The target was a DUF2505 domain-containing protein from Myxococcota, possibly just one domain of it. Its binding site was a largely hydrophobic surface formed by loops, helices and neighboring strands. The structures and binding effects described here all came from computation rather than experiment.

Target sequence: MGNVSFRFDQSADTVYEWVRDPDVIKRRGTALGEREIVVRQEGNAVLVERTVDAEVPSFAKKLFKPTNRVHETKDWDPATRSAKLLVDIKGTPVSIEGTIRIVPDGDGCLYNVDYTVKCSIPLIGKKLAEYVDGLTAKGMRDEYEWSKRELDARD

Starting design, a 68-residue minibinder: DVLRELIDIFDELADRGFPQRYLDEPQRMLRRADRLRDRDPRFTRRVIRWARDVLNTIFVFLGLLGHQ

Backbone model:
Amino acid sequence: MGNVSFRFDQSADTVYEWVRDPDVIKRRGTALGEREIVVRQEGNAVLVERTVDAEVPSFAKKLFKPTNRVHETKDWDPATRSAKLLVDIKGTPVSIEGTIRIVPDGDGCLYNVDYTVKCSIPLIGKKLAEYVDGLTAKGMRDEYEWSKRELDARD
Amino acid sequence: DVLRELIDIFDELADRGFPQRYLDEPQRMLRRADRLRDRDPRFTRRVIRWARDVLNTIFVFLGLLGHQ
């Protein structure tokens, strides 16, 4: 069980439109090293597929591919500026489920994510989920920092 | 031989300083599967699949550590 909370100096409406914009999503992913980024919108849901690099050591490259495909769904409710989050890391038993909420805070807003890392490996899944939790939070922070720089520079 | 390669991969991770708390159980299970490979080949196949899932998880998230 994890939680992150990020503050933007821009309004909730501005951030809500920013994080759902396909061009923004592609630019953010490219800046963070993701490749083959595909964004689709279905109603209020935003669906993203992308390729990320795995760190496969040279001694393991015969058995393991160097990349993973990541599928992400954010199913937004525009009335509440909240979304159900599902991330599926293909080729692994790992998924991330959660809720995103964008709430006003003064002239800006708070981007809140409550999430759970699920790892379905018997016996060791809980240990690996703990390992993954900190890295998931870092990944979300990296995305936030890029967006904050971009939005702040517009102002 | 996939089983032997997986044993070697976990041993090399340990030698390079990856935290042992995530390696101990896979190392024990792979050694047990190696001892039983002729007597219980279904167990051996299950351990191979299981160990690959562990390594896939480790490698994807190792990439996140090296990112920025």
């Amino acid at each position: 069980m994890g939680n992150v909370s990020f503050r933007f100096d821009q309004s909730a409406d501005t951030v809500y439109e920013w994080v759902r914009d396909p061009d923004v999503i592609k630019r953010r992913g490219t800046a963070l090293g993701e490749r083959e980024i595909v964004v689709r919108q279905e109603g209020n849901a935003v669906l993203v597929e992308r390729t990320v690099d795995a760190e496969v050591p040279s001694f393991a490259k015969k058995l393991f591919k160097p990349t993973n495909r990541v599928h992400e769904t954010k199913d937004w409710d525009p009335a509440t500026r909240s979304a159900k989050l599902l991330v599926d890391i293909k080729g692994t038993p790992v998924s991330i489920e959660g809720t995103i909420r964008i709430v006003p805070d003064g002239d800006g807003c708070l981007y809140n994510v409550d999430y759970t890392v699920k790892c379905s490996i018997p016996l060791i899944g809980k240990k690996l989920a703990e390992y993954v939790d900190g890295l998931t939070a870092k990944g979300m922070r990296d995305e936030y920092e890029w967006s904050k720089r971009e939005l702040d520079a517009r102002d | 031989d996939v089983l032997r390669e997986l044993i070697d991969i976990f041993d090399e991770l340990a030698d390079r300083g990856f935290p042992q708390r995530y390696l101990d159980e896979p190392q024990r299970m792979l050694r047990r599967a190696d001892r039983l490979r002729d007597r219980d080949p279904r167990f051996t196949r299950r351990v191979i699949r299981w160990a690959r899932d562990v390594l896939n998880t480790i490698f994807v998230f190792l990439g996140l550590l090296g990112h920025q």

The binder's first helix lay against target Phe59 and Leu63, its second against Ile124 and Tyr131, and its third between Phe64 and Ile121. Each mutant was made from, and compared with, the working design, meaning the best one up to that point.

The first mutant changed leucine 6 to tryptophan and leucine 13 to histidine. In the first helix, Leu6 had touched target Leu63 and Phe64, and Leu13 target Phe59. After these substitutions, the binder was predicted to bind far more loosely. No reliable complex emerged. Added bulk or added polarity may have disrupted this hydrophobic face.

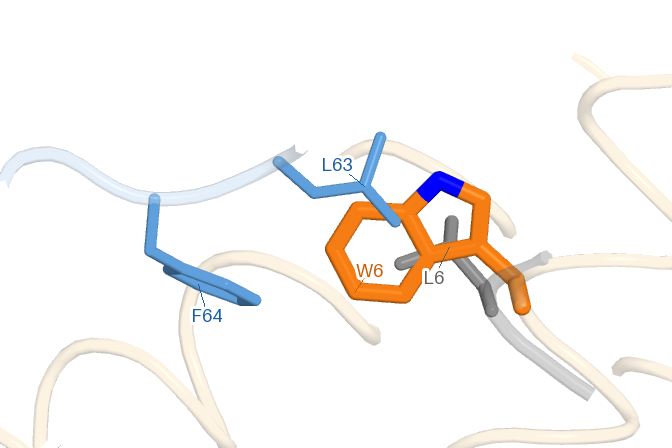
Leucine 6 to tryptophan beside target Leu63 and Phe64, with the old side chain gray, the new one orange and target residues blue. Only one of the repeated predictions is pictured each time, with dashes for its possible hydrogen bonds; the text counts only contacts that most of the models share.

In the third helix, asparagine 56 was changed to arginine and threonine 57 to valine. Asn56 had touched target Phe64 and hydrogen-bonded to the Gly91 backbone, while Thr57 met target Val94 and Leu128. With both introduced, predicted affinity rose, and this became the working design. Arg56 kept Phe64 but lost the hydrogen bond, and Val57 added target Pro93. Replacing a hydroxyl with a methyl plausibly suited these nonpolar surroundings, though neither substitution was tested alone.

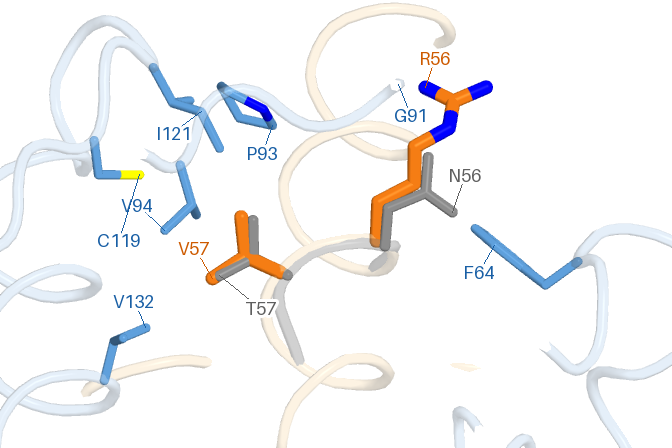
Asparagine 56 to arginine and threonine 57 to valine, with target Phe64, Gly91, Pro93 and Val94.

Phenylalanine 59 to leucine altered a third-helix residue nestled among target Val56, Pro57, Ala60 and Phe64. Set against the working design, its computed binding was indistinguishable, and it was not adopted. Leucine retained only Pro57 and Phe64, but binder Ile9 and Arg56 gained contacts, which may have compensated.

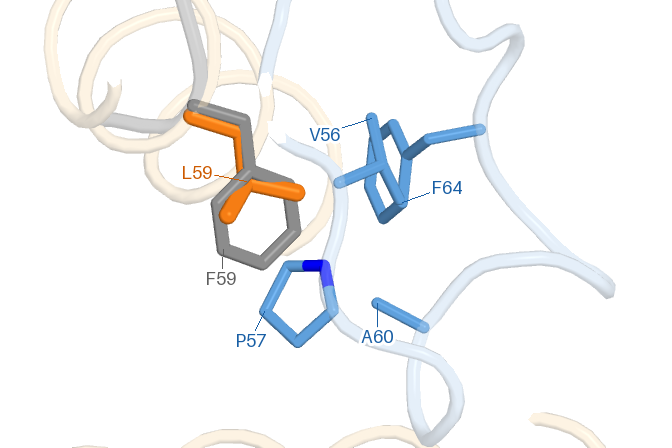
Phenylalanine 59 to leucine, with target Val56, Pro57, Ala60 and Phe64.

Proline 26 to histidine replaced a second-helix residue resting against target Ile124. Afterward, the binder was expected to bind much more loosely. Histidine still reached Ile124, so the contacts did not explain the loss. Proline's compact ring or its constraint on the backbone may have mattered.

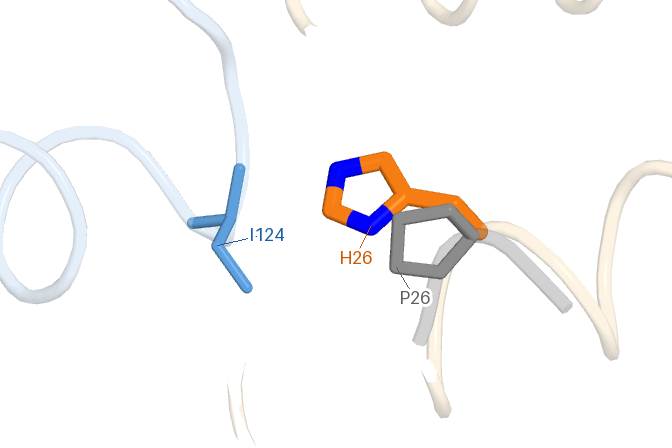
Proline 26 to histidine beside target Ile124.

Another mutant combined leucine 13 to asparagine with leucine 64 to glycine. Leu13 had touched target Phe59, while Leu64, in the binder's tail, only grazed target Leu135. With these introduced, predicted affinity fell sharply. Neither new residue held a stable contact, and binder Glu5 lost target Leu63. Removing nonpolar surface was a likely cause, at either position or both.

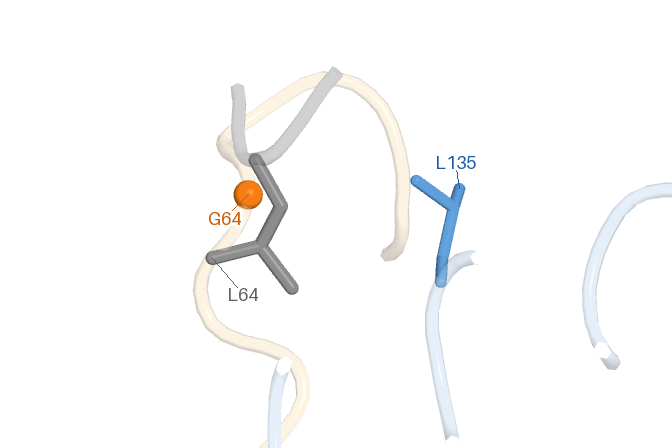
Leucine 64 to glycine near target Leu135.

Isoleucine 9 to tryptophan enlarged a first-helix residue touching target Phe59 and Ala60. Its modelled binding matched that of the working design, which stayed in place. Tryptophan additionally reached target Leu63 and Phe64, but binder Glu5, Leu6 and Arg52 all lost their contacts with Leu63. The large ring apparently traded existing interactions for its own.

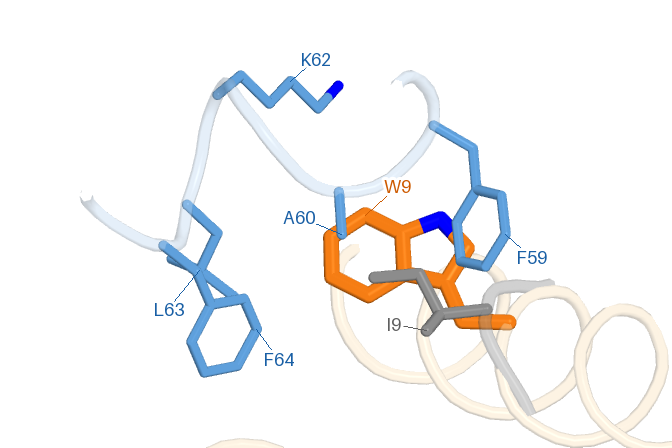
Isoleucine 9 to tryptophan, with target Phe59, Ala60, Leu63 and Phe64.

Tyrosine 22 to lysine was made in the second helix, where the ring had lain against target Lys127 and Tyr131. After this substitution, the binder was predicted to bind more loosely. Lysine kept only Tyr131, and the contacts of binder Val54 shifted. A positive charge was probably a poorer neighbor for target Lys127 than a flat aromatic ring.

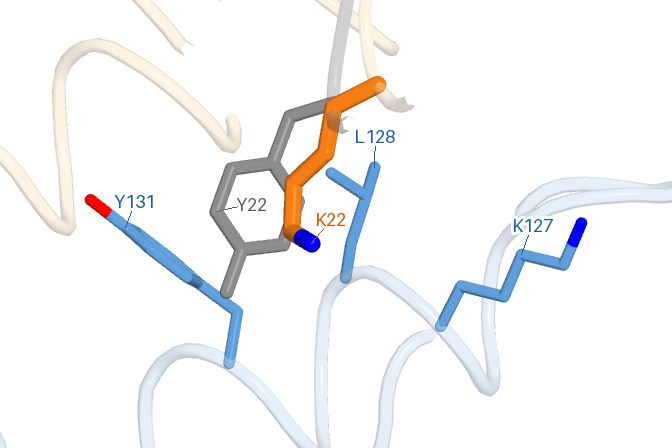
Tyrosine 22 to lysine, with target Lys127, Leu128 and Tyr131.

Proline 26 to isoleucine revisited the binder's contact with target Ile124. With isoleucine introduced, computed affinity dropped steeply. The contact again survived. Since a hydrophobic replacement fared as poorly as histidine, proline's particular geometry seemed more important than polarity.

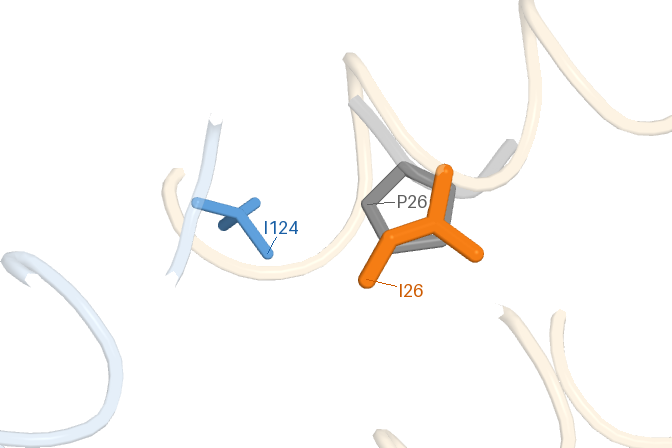
Proline 26 to isoleucine beside target Ile124.

Phenylalanine 18 to glutamine was paired with valine 54 to alanine. Phe18, in a loop, had touched target Tyr131, and Val54, in the third helix, target Ile121 and Leu128. Against the working design, predicted binding was inferior. Gln18 made no lasting contact, Ala54 merely brushed its neighbors, and binder Tyr22 lost target Lys127. Both substitutions reduced hydrophobic coverage, so either could have been responsible.

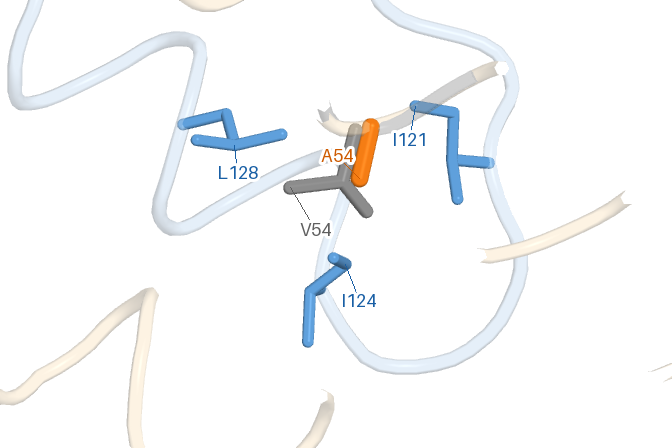
Valine 54 to alanine, with target Ile121, Ile124 and Leu128.

Glutamate 12 to aspartate came with valine 57 to leucine. Glu12, in the first helix, had touched target Phe59, and Val57 target Pro93, Val94 and Leu128. After these substitutions, the binder was expected to bind far more loosely. The complex could not be modelled with confidence, leaving no contacts to explain why such conservative changes cost so much.

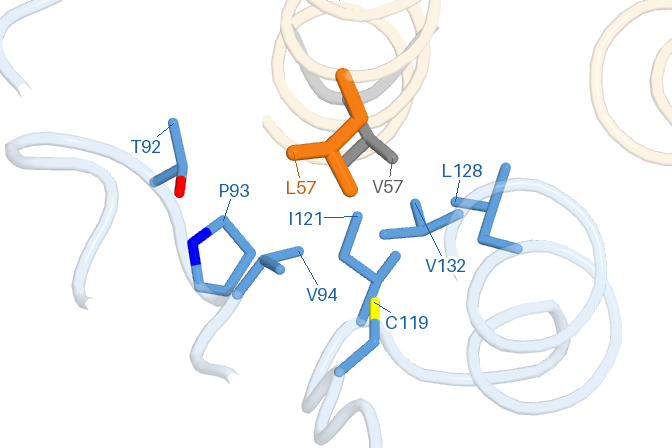
Valine 57 to leucine, with target Pro93, Val94 and Leu128 among the surrounding residues.

The next mutant changed glutamate 12 to arginine and leucine 64 to arginine, at positions that touched target Phe59 and skimmed target Leu135, respectively. With both introduced, predicted affinity rose, and this became the working design. Arg12 kept Phe59, Arg64 settled against Leu135, and binder Leu6 regained target Phe64. Arginine's long chain can cover nonpolar surface while leaving its charge exposed, which may have helped at either position.

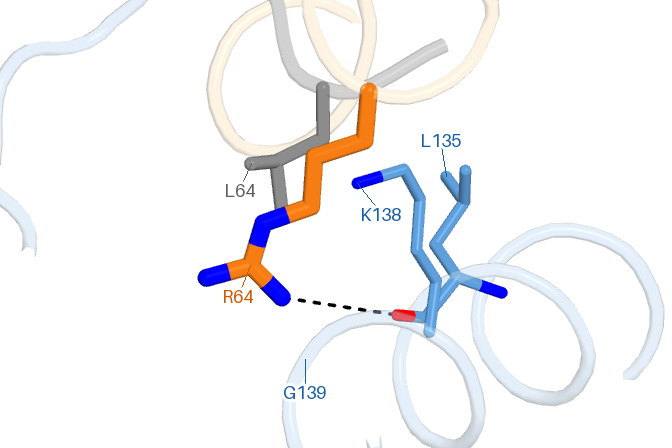
Leucine 64 to arginine, with target Leu135, Lys138 and Gly139.

Leucine 65 to phenylalanine altered another tail residue touching target Leu135. Its computed binding could not be told apart from the working design's, and it was not kept. The ring met the same residue and found no further partner, so its extra size apparently added little.

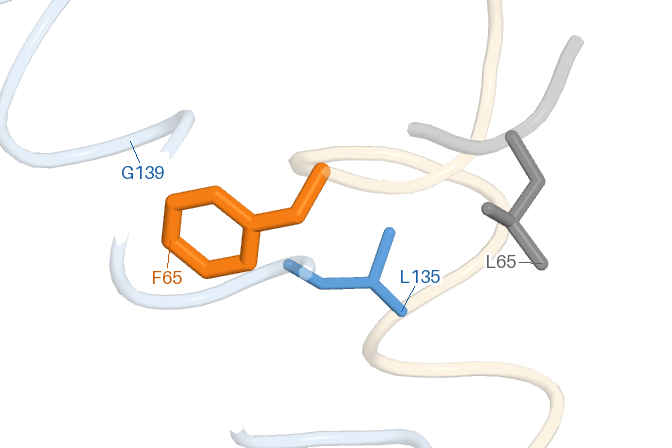
Leucine 65 to phenylalanine, with target Leu135 and Gly139 and the old binder superimposed on the new pose.

Glutamate 25 to methionine was combined with valine 57 to phenylalanine. Glu25, in the second helix, had faint contact with target Leu123 and Ile124, while Val57 sat against target Pro93, Val94 and Leu128. After these substitutions, the binder was predicted to bind as before, and neither was retained. Met25 engaged Leu123, and Phe57 exchanged Pro93 for target Cys119 and Val132, but nearby third-helix residues lost contacts. Gains and losses may have cancelled. Room for a ring here also suggested that size alone did not explain the earlier Leu57 mutant.

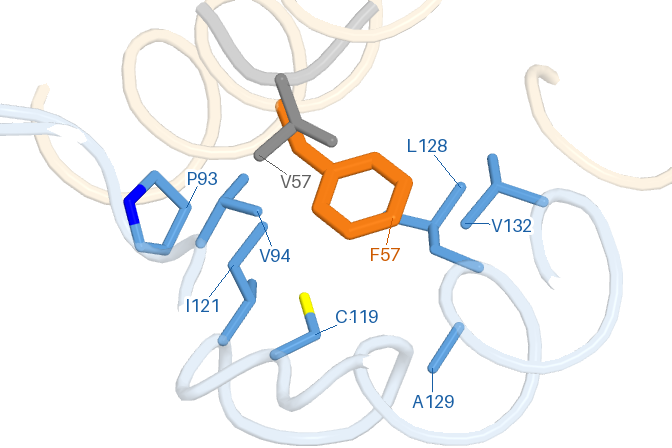
Valine 57 to phenylalanine, with target Pro93, Val94, Cys119, Leu128 and Val132.

Leucine 6 to glycine accompanied phenylalanine 18 to tryptophan. Leu6 had touched target Leu63 and Phe64, and Phe18 target Tyr131. With these introduced, predicted affinity fell. Trp18 kept Tyr131, but Gly6 had no stable contact, and binder Arg52 lost its hydrogen bond to the target Leu63 backbone. Glycine, which removes packing and destabilizes helices, was the likelier cause, although it was not tested alone.

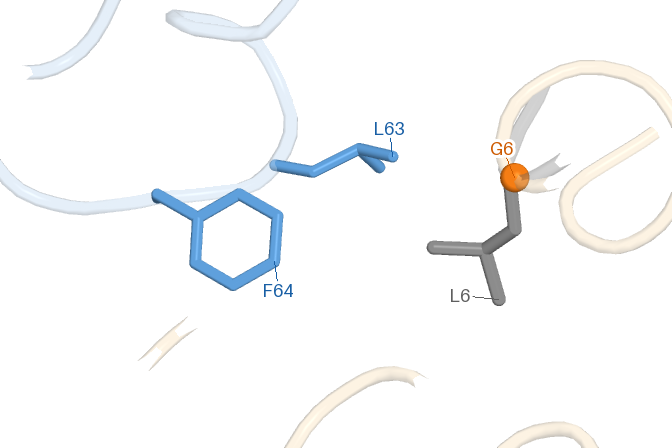
Leucine 6 to glycine beside target Leu63 and Phe64.

Isoleucine 9 to leucine moved a side-chain branch next to target Phe59 and Ala60. Compared with the working design, modelled binding was inferior. Leucine kept both partners, but binder Leu6 lost target Leu63 and Phe64, and binder Leu13 lost target Phe59. The new shape may have unsettled the first helix without offering the extra reach that tryptophan had.

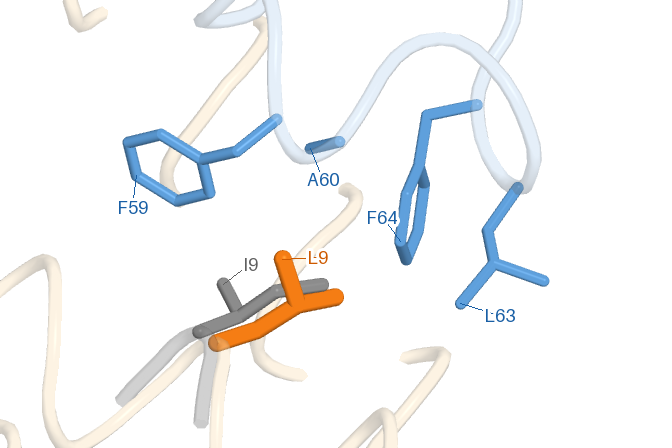
Isoleucine 9 to leucine, with target Phe59, Ala60, Leu63 and Phe64.

Phenylalanine 59 to arginine replaced the binder ring that sat among target Val56, Pro57, Ala60 and Phe64, at a position whose backbone hydrogen-bonded to target Glu55. Afterward, the binder was predicted to bind far more loosely. Arginine hydrogen-bonded to target Asn68 and the Lys65 backbone, but of the former partners it kept only Phe64. Given that leucine was tolerated, this pocket probably needed a nonpolar occupant, which new hydrogen bonds could not replace.

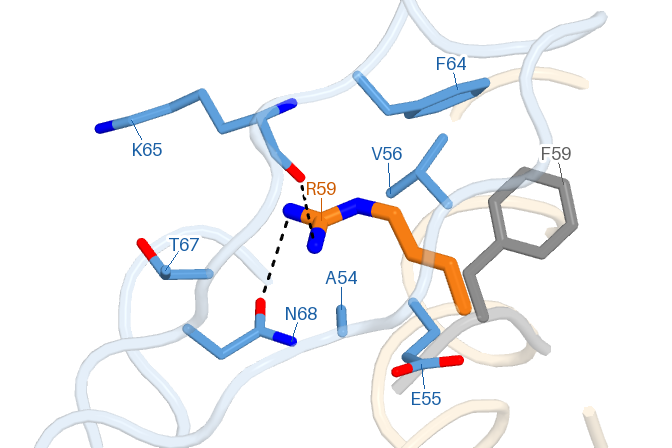
Phenylalanine 59 to arginine, with target Glu55, Val56, Phe64, Lys65 and Asn68.

Leucine 62 to proline altered a tail residue touching target Pro57. With proline introduced, predicted affinity rose, and this became the working design. Pro62 met target Asp53 instead. Binder Val57 gained target Cys119, binder Phe59 gained packing against target Glu55, and the binder Val60 backbone hydrogen-bonded to target Asn68, although binder Phe61 lost target Tyr131. Proline may have stiffened the tail in a shape that fitted the site.

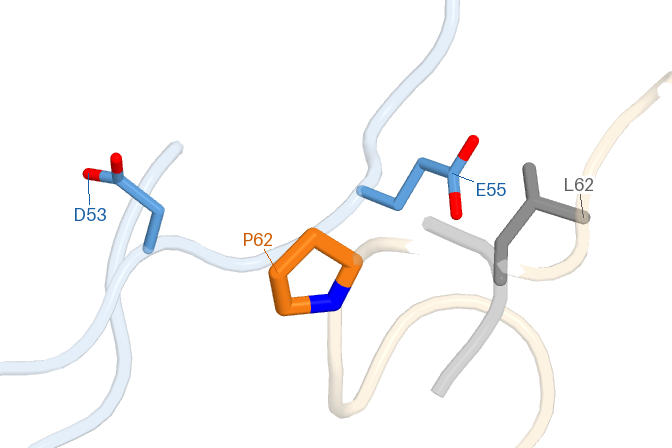
Leucine 62 to proline, with target Asp53 and Glu55 and the old binder superimposed on the new pose.

That mutant was the best overall, with a confidently modelled interface and far better predicted binding than the start. It carried Arg12, Arg56, Val57, Pro62 and Arg64.

Final design: DVLRELIDIFDRLADRGFPQRYLDEPQRMLRRADRLRDRDPRFTRRVIRWARDVLRVIFVFPGRLGHQ

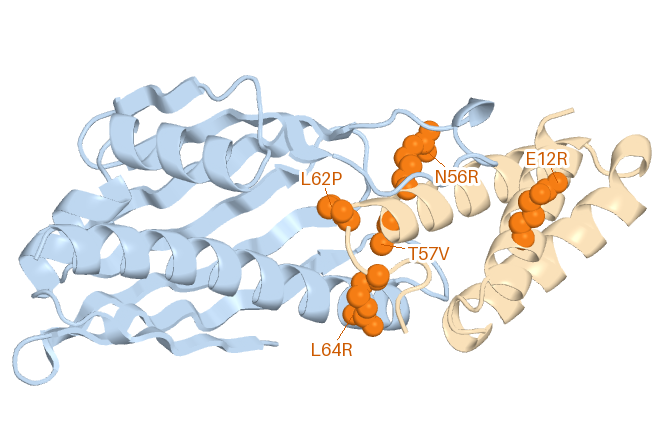
The final complex, with the target pale blue, the binder pale orange and side chains that differ from the start as orange spheres.

The predictions favored broad hydrophobic coverage of this target. Around target Phe59, Leu63 and Phe64, that meant binder Leu6, Ile9 and Leu13, with phenylalanine or leucine at binder position 59. Around target Ile121, Ile124, Leu128 and Tyr131, it meant aromatic residues at binder positions 18 and 22, valine at 54 and specifically proline at 26. Valine at binder position 57 faced target Val94 and was favored together with Arg56. Arginines at 12 and 64 were favored as a pair, and proline at 62 on its own.

The predictions argued against a charge at binder position 59, lysine at 22, leucine at 9 and replacing Pro26. Mutants that cut hydrophobic contact residues down to small or polar ones also fared poorly, while larger rings at 9, 57 and 65 brought no net predicted gain.